# Designing a nanobody against a DUF2141 protein

Our target is a DUF2141 domain-containing protein from Spirosomataceae: MSIFLAALLALPRPAPNPPNKATLTVEIRNIRDNEGRIQLGLFKPSAGFPDKAKPFDTRMIAATKGSVQLVFAVEPGEYALAAYHDINSNGKLDTRLLGIPKEPYGFSNNVRPRMSAPSFADCKVVIGHDNKVIHIQLK

Here is the starting nanobody, numbered sequentially along its chain: QVQLVESGGGLVQAGGSLRLSCAASGSDFSYLSVGWYRQAPGKQRELVAAIILGFIEKYADSVKGRFTLSRDNAKNTVYLQMNSLKPEDTAVYYCNVSNVRDYWGQGTQVTVSS

Modelled complex:
């Protein structure tokens, strides 16, 4: 009677991060349809964030209703993120001057603007040496 | 409170160029988007060009390659450089700044003669 000694296959491990970098995974949620693209900007600290700053890095992916994930490998530090669903690149409005809802957007920490776009401090995500997962709800 | 001051419109021959300017006052506001719309008589207002979240640029298909957005952040001013103008570009051009609310300029007339 042979005892089958099955080697215990090691579960796949995540690849180790490159030296000096952690994996930041960003889930973009509340994508309403499959049209257009999701654009995501990653920013380092700046008083000009978001509209007067240049993103440190960007990602673009085809929109999928529901959610998509985008990944950065980043050094430890402070970051902010802004996401946009560019649904209709043709830019056509309906017959009313202000009747079309704006295309969906979101910021890290899911900050909602009131009088102005949020500051970097409002949207700040601190990345250490461990991997981090965040989500951004489009609205 | 944001106020927008538009300038640079006028009459130009087909093939010519104009640069529109939109200076935003109310200072220190961070915007979600800034851009230009236009409306010809009897037509709907349409997007011409916009910068969204500071890094996403959208252009109407009819103006791609001819019109270019730029910014001077120190002056809180957005420009629309319009080259190779056509009679079909004749319209009132409106600056729009979006935050939680939309802010509109009074418009500047652009007339392109053949």
């Amino acid at each position: 009677m042979s005892i089958f000694l099955a080697a215990l296959l090691a579960l796949p491990r995540p690849a180790p991060n490159p030296p000096n970098k952690a994996t930041l995974t960003v889930e973009i949620r509340n994508i309403r349809d499959n049209e257009g693209r999701i654009q995501l900007g990653l920013f380092k600290p700046s008083a000009g964030f978001p509209d007067k700053a240049k993103p440190f890095d960007t990602r673009m992916i085809a929109a999928t209703k529901g959610s998509v994930q985008l990944v950065f490998a980043v050094e430890p530090g402070e970051y902010a993120l802004a996401a946009y669903h560019d649904i209709n690149s043709n830019g056509k409005l309906d017959t009313r001057l202000l009747g079309i809802p704006k295309e969906p957007y979101g910021f890290s920490n899911n900050v909602r603007p009131r009088m102005s776009a949020p500051s970097f401090a409002d949207c700040k995500v601190v990345i250490g040496h461990d991997n981090k997962v965040i989500h951004i709800q489009l609205k | 409170q944001v106020q927008l001051v538009e300038s640079g419109g006028g009459l130009v021959q087909a093939g010519g160029s104009l640069r529109l300017s939109c200076a935003a006052s109310g200072s220190d506001f961070s915007y979600l988007s800034v851009g230009w719309y236009r409306q010809a008589p009897g037509k709907q207002r349409e997007l011409v060009a916009a910068i969204i979240l500071g890094f996403i640029e959208k252009y109407a298909d009819s103006v791609k390659g001819r019109f270019t957005l730029s910014r001077d952040n120190a002056k809180n001013t957005v420009y629309l450089q319009m080259n190779s103008l056509k009679p079909e570009d004749t319209a009132v051009y409106y600056c729009n700044v979006s935050n939680v609310r939309d802010y509109w300029g009074q418009g500047t007339q652009v007339t392109v003669s053949s």

The structures and outcomes I describe are all model predictions, untested by experiment.

1. Introducing S30D, L32Y and D102S is predicted to lower binding sharply. In the binder's CDR1, Asp30 loses serine's backbone hydrogen bond with target Ala117 and sits near the like-charged target Asp51, while Tyr32 keeps leucine's contacts. In CDR3, Ser102 gives up a salt bridge to target Lys102. Repulsion may contribute, but this trial cannot separate the mutations. The starting design remains our running best, the incumbent.

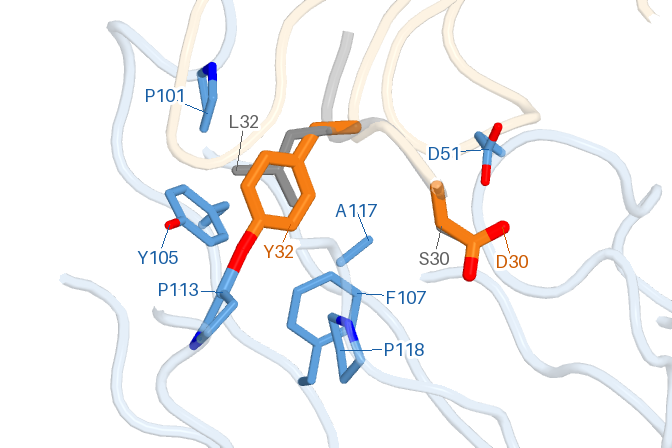
L32Y and S30D, with old side chains gray, new ones orange, and target residues including Asp51, Tyr105 and Ala117 blue. These views use one predicted model apiece and draw its polar contacts as dashes; the discussion ignores those that don't recur across predictions.

2. The way I read the prediction, S30A with F55T and D102T is a large loss for binding. The model cannot place this variant reliably, so I can only reason from the old contacts. In the incumbent's CDR2, Phe55 lies against target Leu40, Gly41, Phe43, Pro55 and Thr58. I suspect a small, polar threonine covers that largely hydrophobic surface poorly.

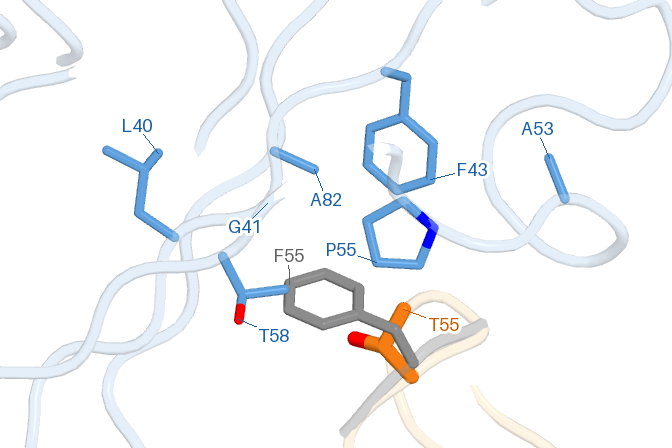
F55T with target Leu40, Phe43 and Pro55.

3. The S98R form of the binder is expected to grip the target about as tightly. In CDR3, Ser98 only grazes target Lys102, whereas arginine rests against it. That brings positive charges together, perhaps cancelling the benefit of added contact. We keep the incumbent.

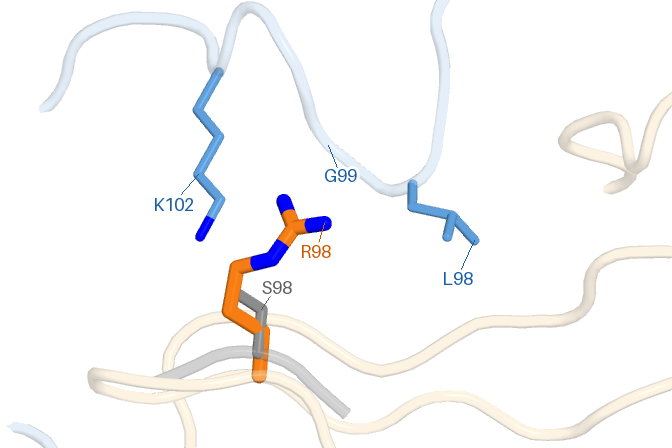
S98R with target Leu98, Gly99 and Lys102.

4. Swapping in S30N, Y31F and I56V gives a stronger predicted binder. Its Asn30 keeps the backbone bond with target Ala117 and adds hydrogen bonds to target Lys52 and the backbone of Ala47 and Phe49. Binder Phe31 gains packing against target Asp51, while Val56 keeps isoleucine's partners, target Gln39 and Tyr84. The amide's bonding is a plausible explanation, though nothing isolates it. All three mutations enter the incumbent.

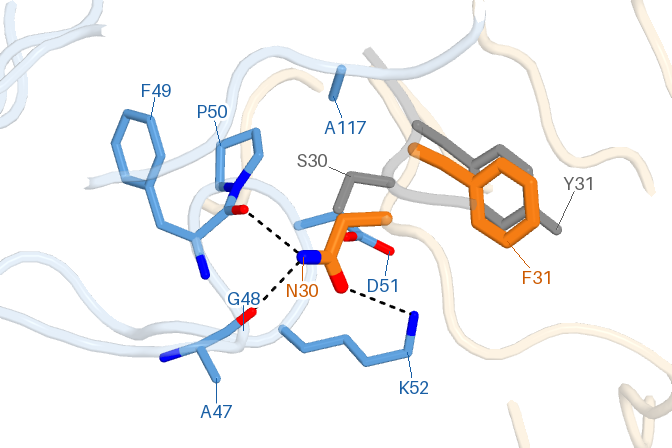
S30N and Y31F with target Phe49, Asp51, Lys52 and Ala117.

5. In the modelling, D102A appears to be neutral. The incumbent's Asp102 now touches target Gly99 and hydrogen-bonds to the backbone of target Ile100. Alanine loses that bond but touches both residues, suggesting that the carboxylate is dispensable here. The incumbent stays.

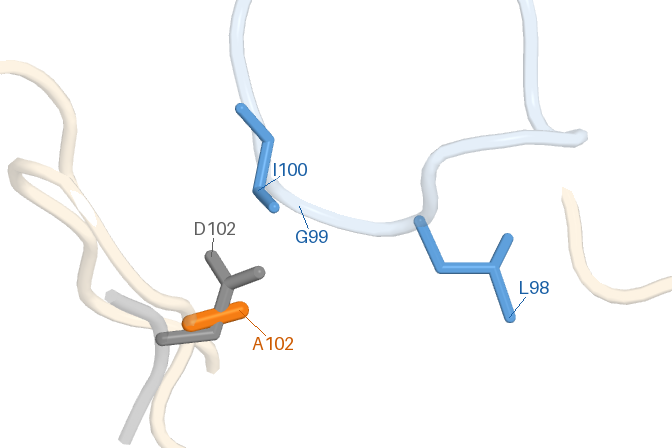
D102A with target Leu98, Gly99 and Ile100.

6. Introducing L53V, G54A and F55P is predicted to lower binding greatly, and no trustworthy complex emerges. In the incumbent's CDR2, Leu53 contacts target Ala82, Tyr84 and Phe107, beside the broad patch under binder Phe55. Valine shortens the reach, proline removes the aromatic ring, and both alanine and proline restrict the backbone. Any of these could spoil the fit, and we keep none.

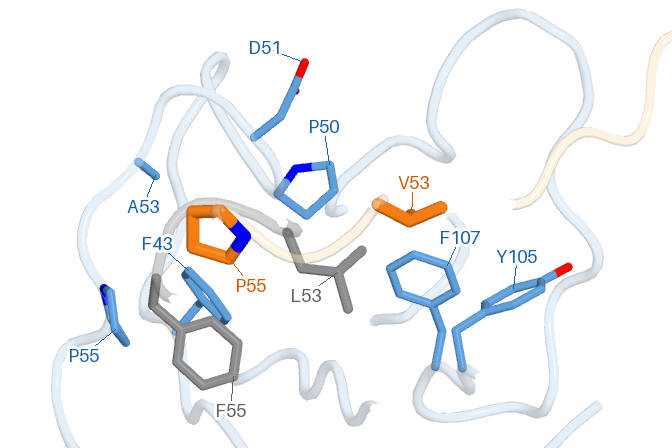
F55P and L53V with target Phe43, Pro55 and Phe107.

7. As I see it, F29S is a non-event for predicted binding. The binder's Phe29 leans on target Ser116 and bonds through its backbone to target Lys52; serine merely brushes both. The ring apparently contributes little overall, and the incumbent is unchanged.

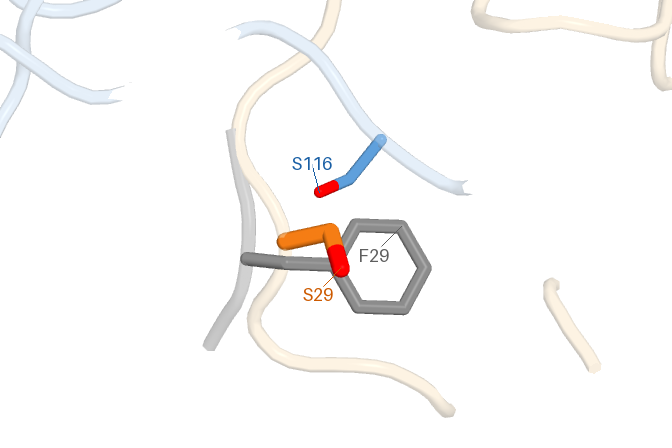
F29S with target Ser116.

8. The N30K, I52D and R101G form is computed to grip far less tightly, with no dependable placement. Lysine replaces the binder's hydrogen-bonding Asn30, and aspartate puts a charge where binder Ile52 meets target Tyr84 and Pro101. Either looks costlier to me than losing binder Arg101, which hardly reaches target Ile100. The incumbent stands.

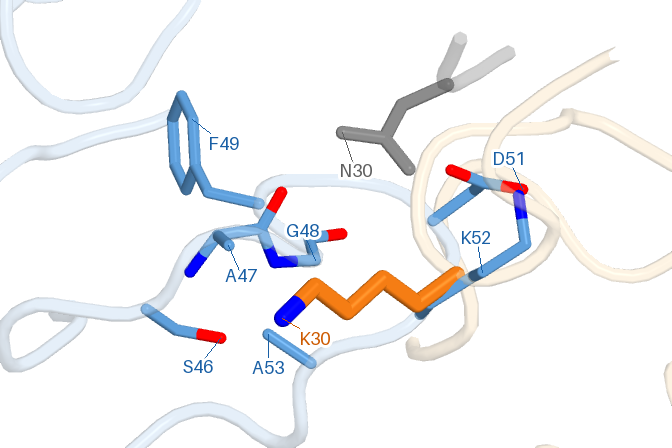
N30K, with the variant laid onto the earlier design's pose, alongside target Phe49, Asp51 and Lys52.

9. Swapping in N30I, L32S and V100T leaves a much weaker predicted binder. Its Ile30 still touches target Ala117 but loses asparagine's hydrogen bonds. Binder Ser32 gives up target Tyr105, Phe107, Pro113 and Ala117, and binder Thr100 lets go of target Pro113 through Met115. Polar and nonpolar contacts vanish together, so the blame may be shared. We keep the incumbent.

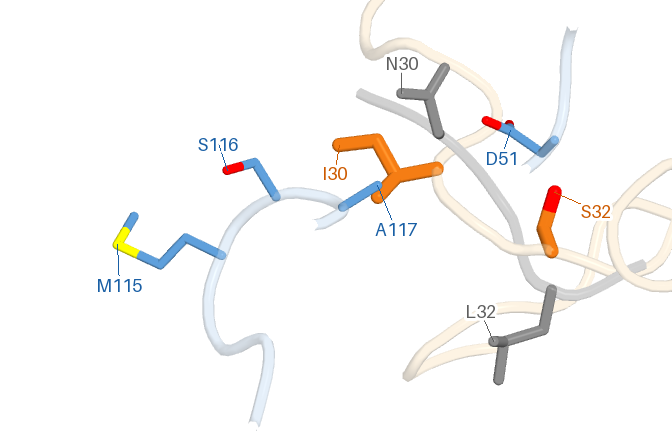
N30I and L32S, with the old binder laid onto the new pose, alongside target Asp51, Ser116 and Ala117.

10. According to the model, F29L appears to boost binding. Leucine keeps the backbone bond to target Lys52 and drops the contact with target Ser116. Nearby, binder Asn30 trades its bond to target Ala47 for bonds to the backbone of target Asp51 and Ala117, and binder Ser33 gains one to target Ile100. The benefit may therefore come from CDR1 settling differently. Leu29 joins the incumbent.

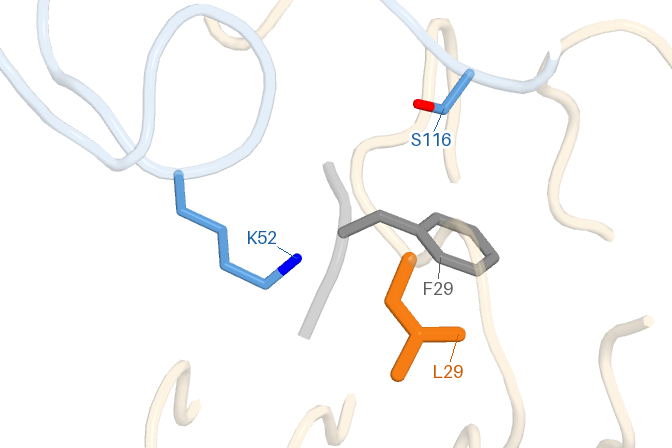
F29L with target Lys52 and Ser116.

11. Introducing L29F, F55M and Y59P is expected to lower binding substantially. The binder shifts, and its Met55 loses the ring's contacts with target Gln39, Phe43 and Thr58. L29F reverses the previous trial's mutation. Binder position 59 makes no lasting contact either way, although proline could distort the backbone there. None is carried forward.

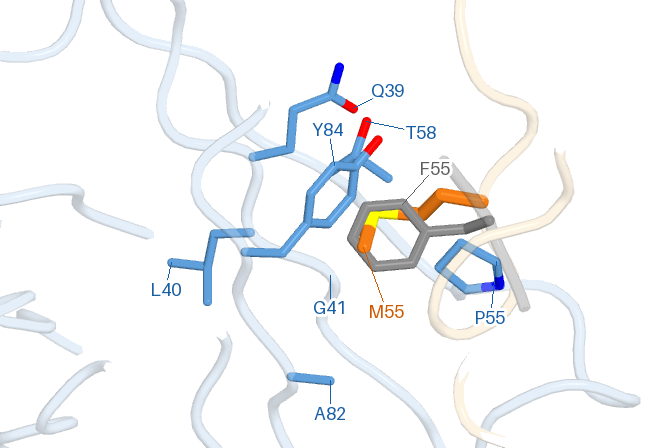
F55M with target Leu40, Gly41 and Pro55.

12. To my eye, S98I is a large loss for modelled binding. The incumbent's Ser98 now hydrogen-bonds to the backbone of target Ile100, which an isoleucine side chain cannot do. Yet arginine is tolerated in trial 3, so branching near the backbone may be the trouble. Without a reliable complex, the contacts cannot settle this. The incumbent stays.

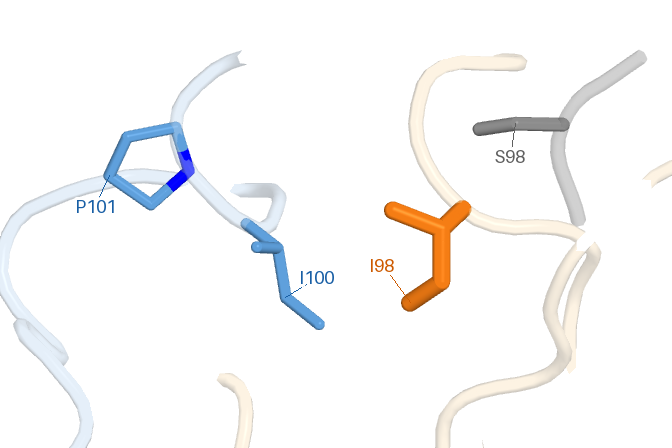
S98I with target Ile100 and Pro101.

13. The N30R, L32Q and V100I form is predicted to grip much less tightly, and its position on the target is uncertain. Arginine may be too long to reproduce the bonds of binder Asn30, and glutamine brings a polar group to the hydrophobic patch around target Tyr105 and Phe107. Isoleucine adds bulk where valine meets target Pro113 through Met115. We keep the incumbent.

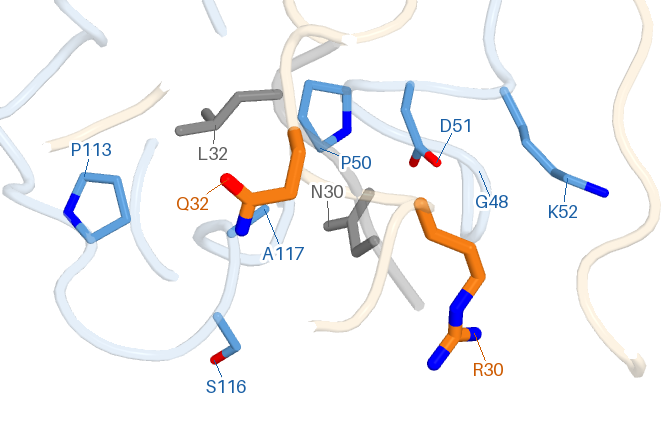
N30R and L32Q with target Asp51, Lys52, Pro113 and Ala117.

14. Swapping in V34K, E57R and S98R is predicted to leave the nanobody a stronger binder. Its Val34 scarcely reaches target Asp51, whereas the longer, positive Lys34 forms a salt bridge with it. Binder position 57 has no stable contact before or after. Binder Arg98 exchanges serine's bond to target Ile100 for packing against target Lys102. I favor the salt bridge as the explanation, since S98R alone is neutral in an earlier design, but V34K is not isolated. All three join the incumbent.

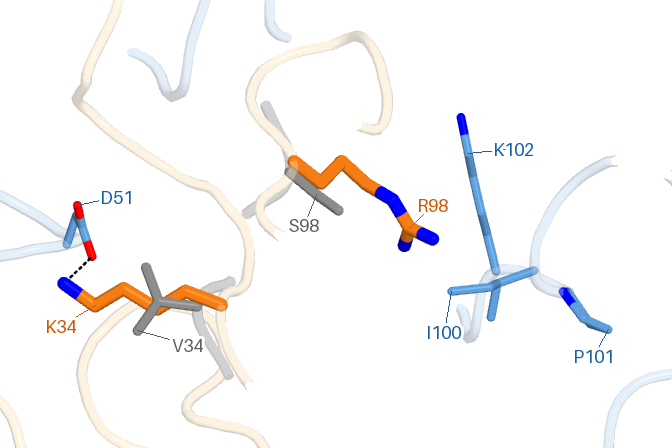
S98R and V34K with target Asp51, Ile100 and Lys102.

15. By the calculations, L29M appears to be neutral. Methionine keeps the hydrogen bond to target Lys52, which comes from the binder's backbone and so plausibly tolerates a side chain of similar size. Leucine stays in the incumbent.

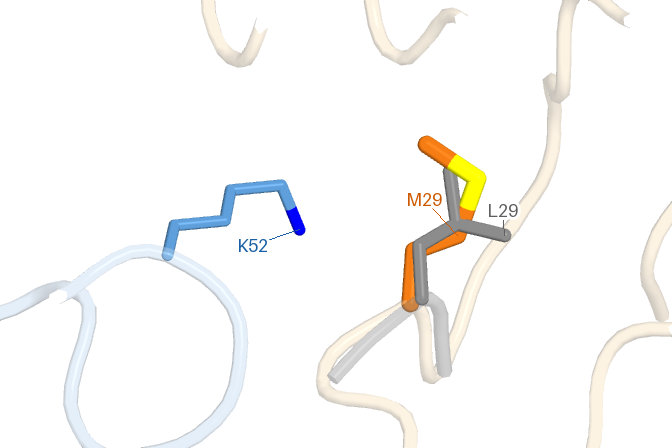
L29M with target Lys52.

16. Introducing L53F is predicted to lower binding steeply. The binder's Leu53 fits against target Ala82 and Phe107. With phenylalanine, the nanobody docks differently, and the ring meets target Pro50, Tyr84 and Phe107. I infer that the original site has too little room for it. The incumbent stands.

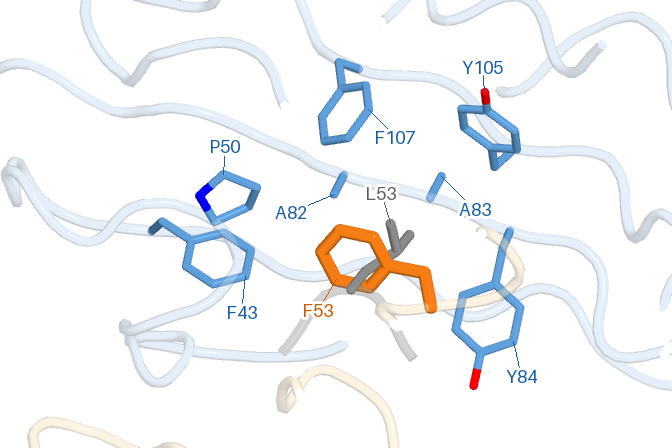
L53F with target Pro50, Ala82, Tyr84 and Phe107.

17. The way I see it, N30R with V56I and V100S is a loss for predicted binding. Binder Arg30 still bonds to target Ala117 but no longer to target Phe49 or Asp51. Binder Ser100 gains a bond to the backbone of target Arg114 while losing target Pro113, and binder Ile56 keeps valine's partners. That points tentatively to positions 30 and 100. We keep the incumbent.

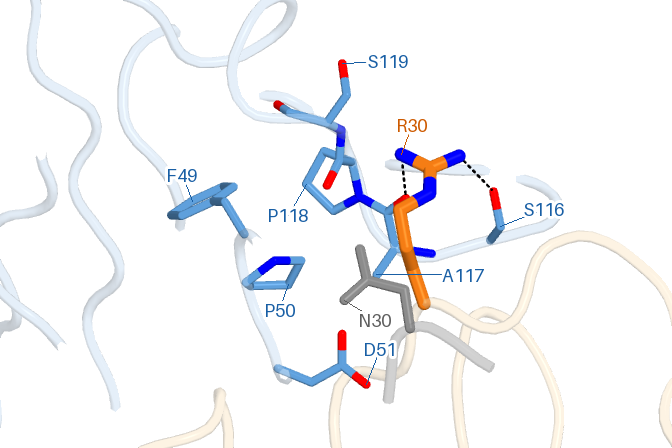
N30R with target Phe49, Asp51, Ala117 and Ser119.

The best design comes from trial 14. It carries F29L, S30N, Y31F, V34K, I56V, E57R and S98R, has a confidently modelled interface, and is predicted to bind far better than the start.

Here is its sequence: QVQLVESGGGLVQAGGSLRLSCAASGSDLNFLSKGWYRQAPGKQRELVAAIILGFVRKYADSVKGRFTLSRDNAKNTVYLQMNSLKPEDTAVYYCNVRNVRDYWGQGTQVTVSS

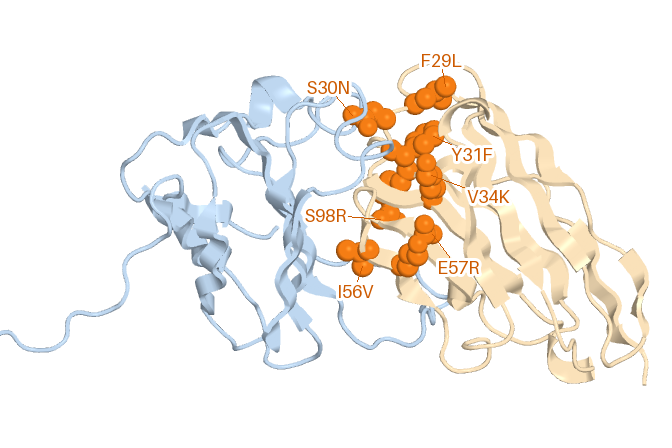
The final complex, with the target pale blue, the binder pale orange, and side chains that differ from the start as orange spheres.

So what does this target want? The predictions favor well-fitted hydrophobic side chains over its strands: binder Phe55 across target Leu40 and Phe43, binder Leu53 against target Ala82 and Phe107, and binder Leu32 beside target Tyr105. The binder's Ile52 and Val56 cover target Tyr84, and its Val100 meets the target loop around Pro113. Among these, only Leu53 is probed alone.

For polar contacts, they favor a compact, neutral amide at binder position 30, linking the target's backbone at Phe49, Asp51 and Ala117. The best design also pairs its Lys34 with target Asp51, and its unchanged Lys58 with target Asp86 and Glu103. Leucine or methionine suits binder position 29, serine or arginine serves at 98, and 102 tolerates alanine.

The predictions argue against phenylalanine at binder position 53 and isoleucine at 98. Less directly, because those mutations come in groups, they discourage losing the ring at 55, placing a charge at 30 or 52, and making 32 or 100 polar.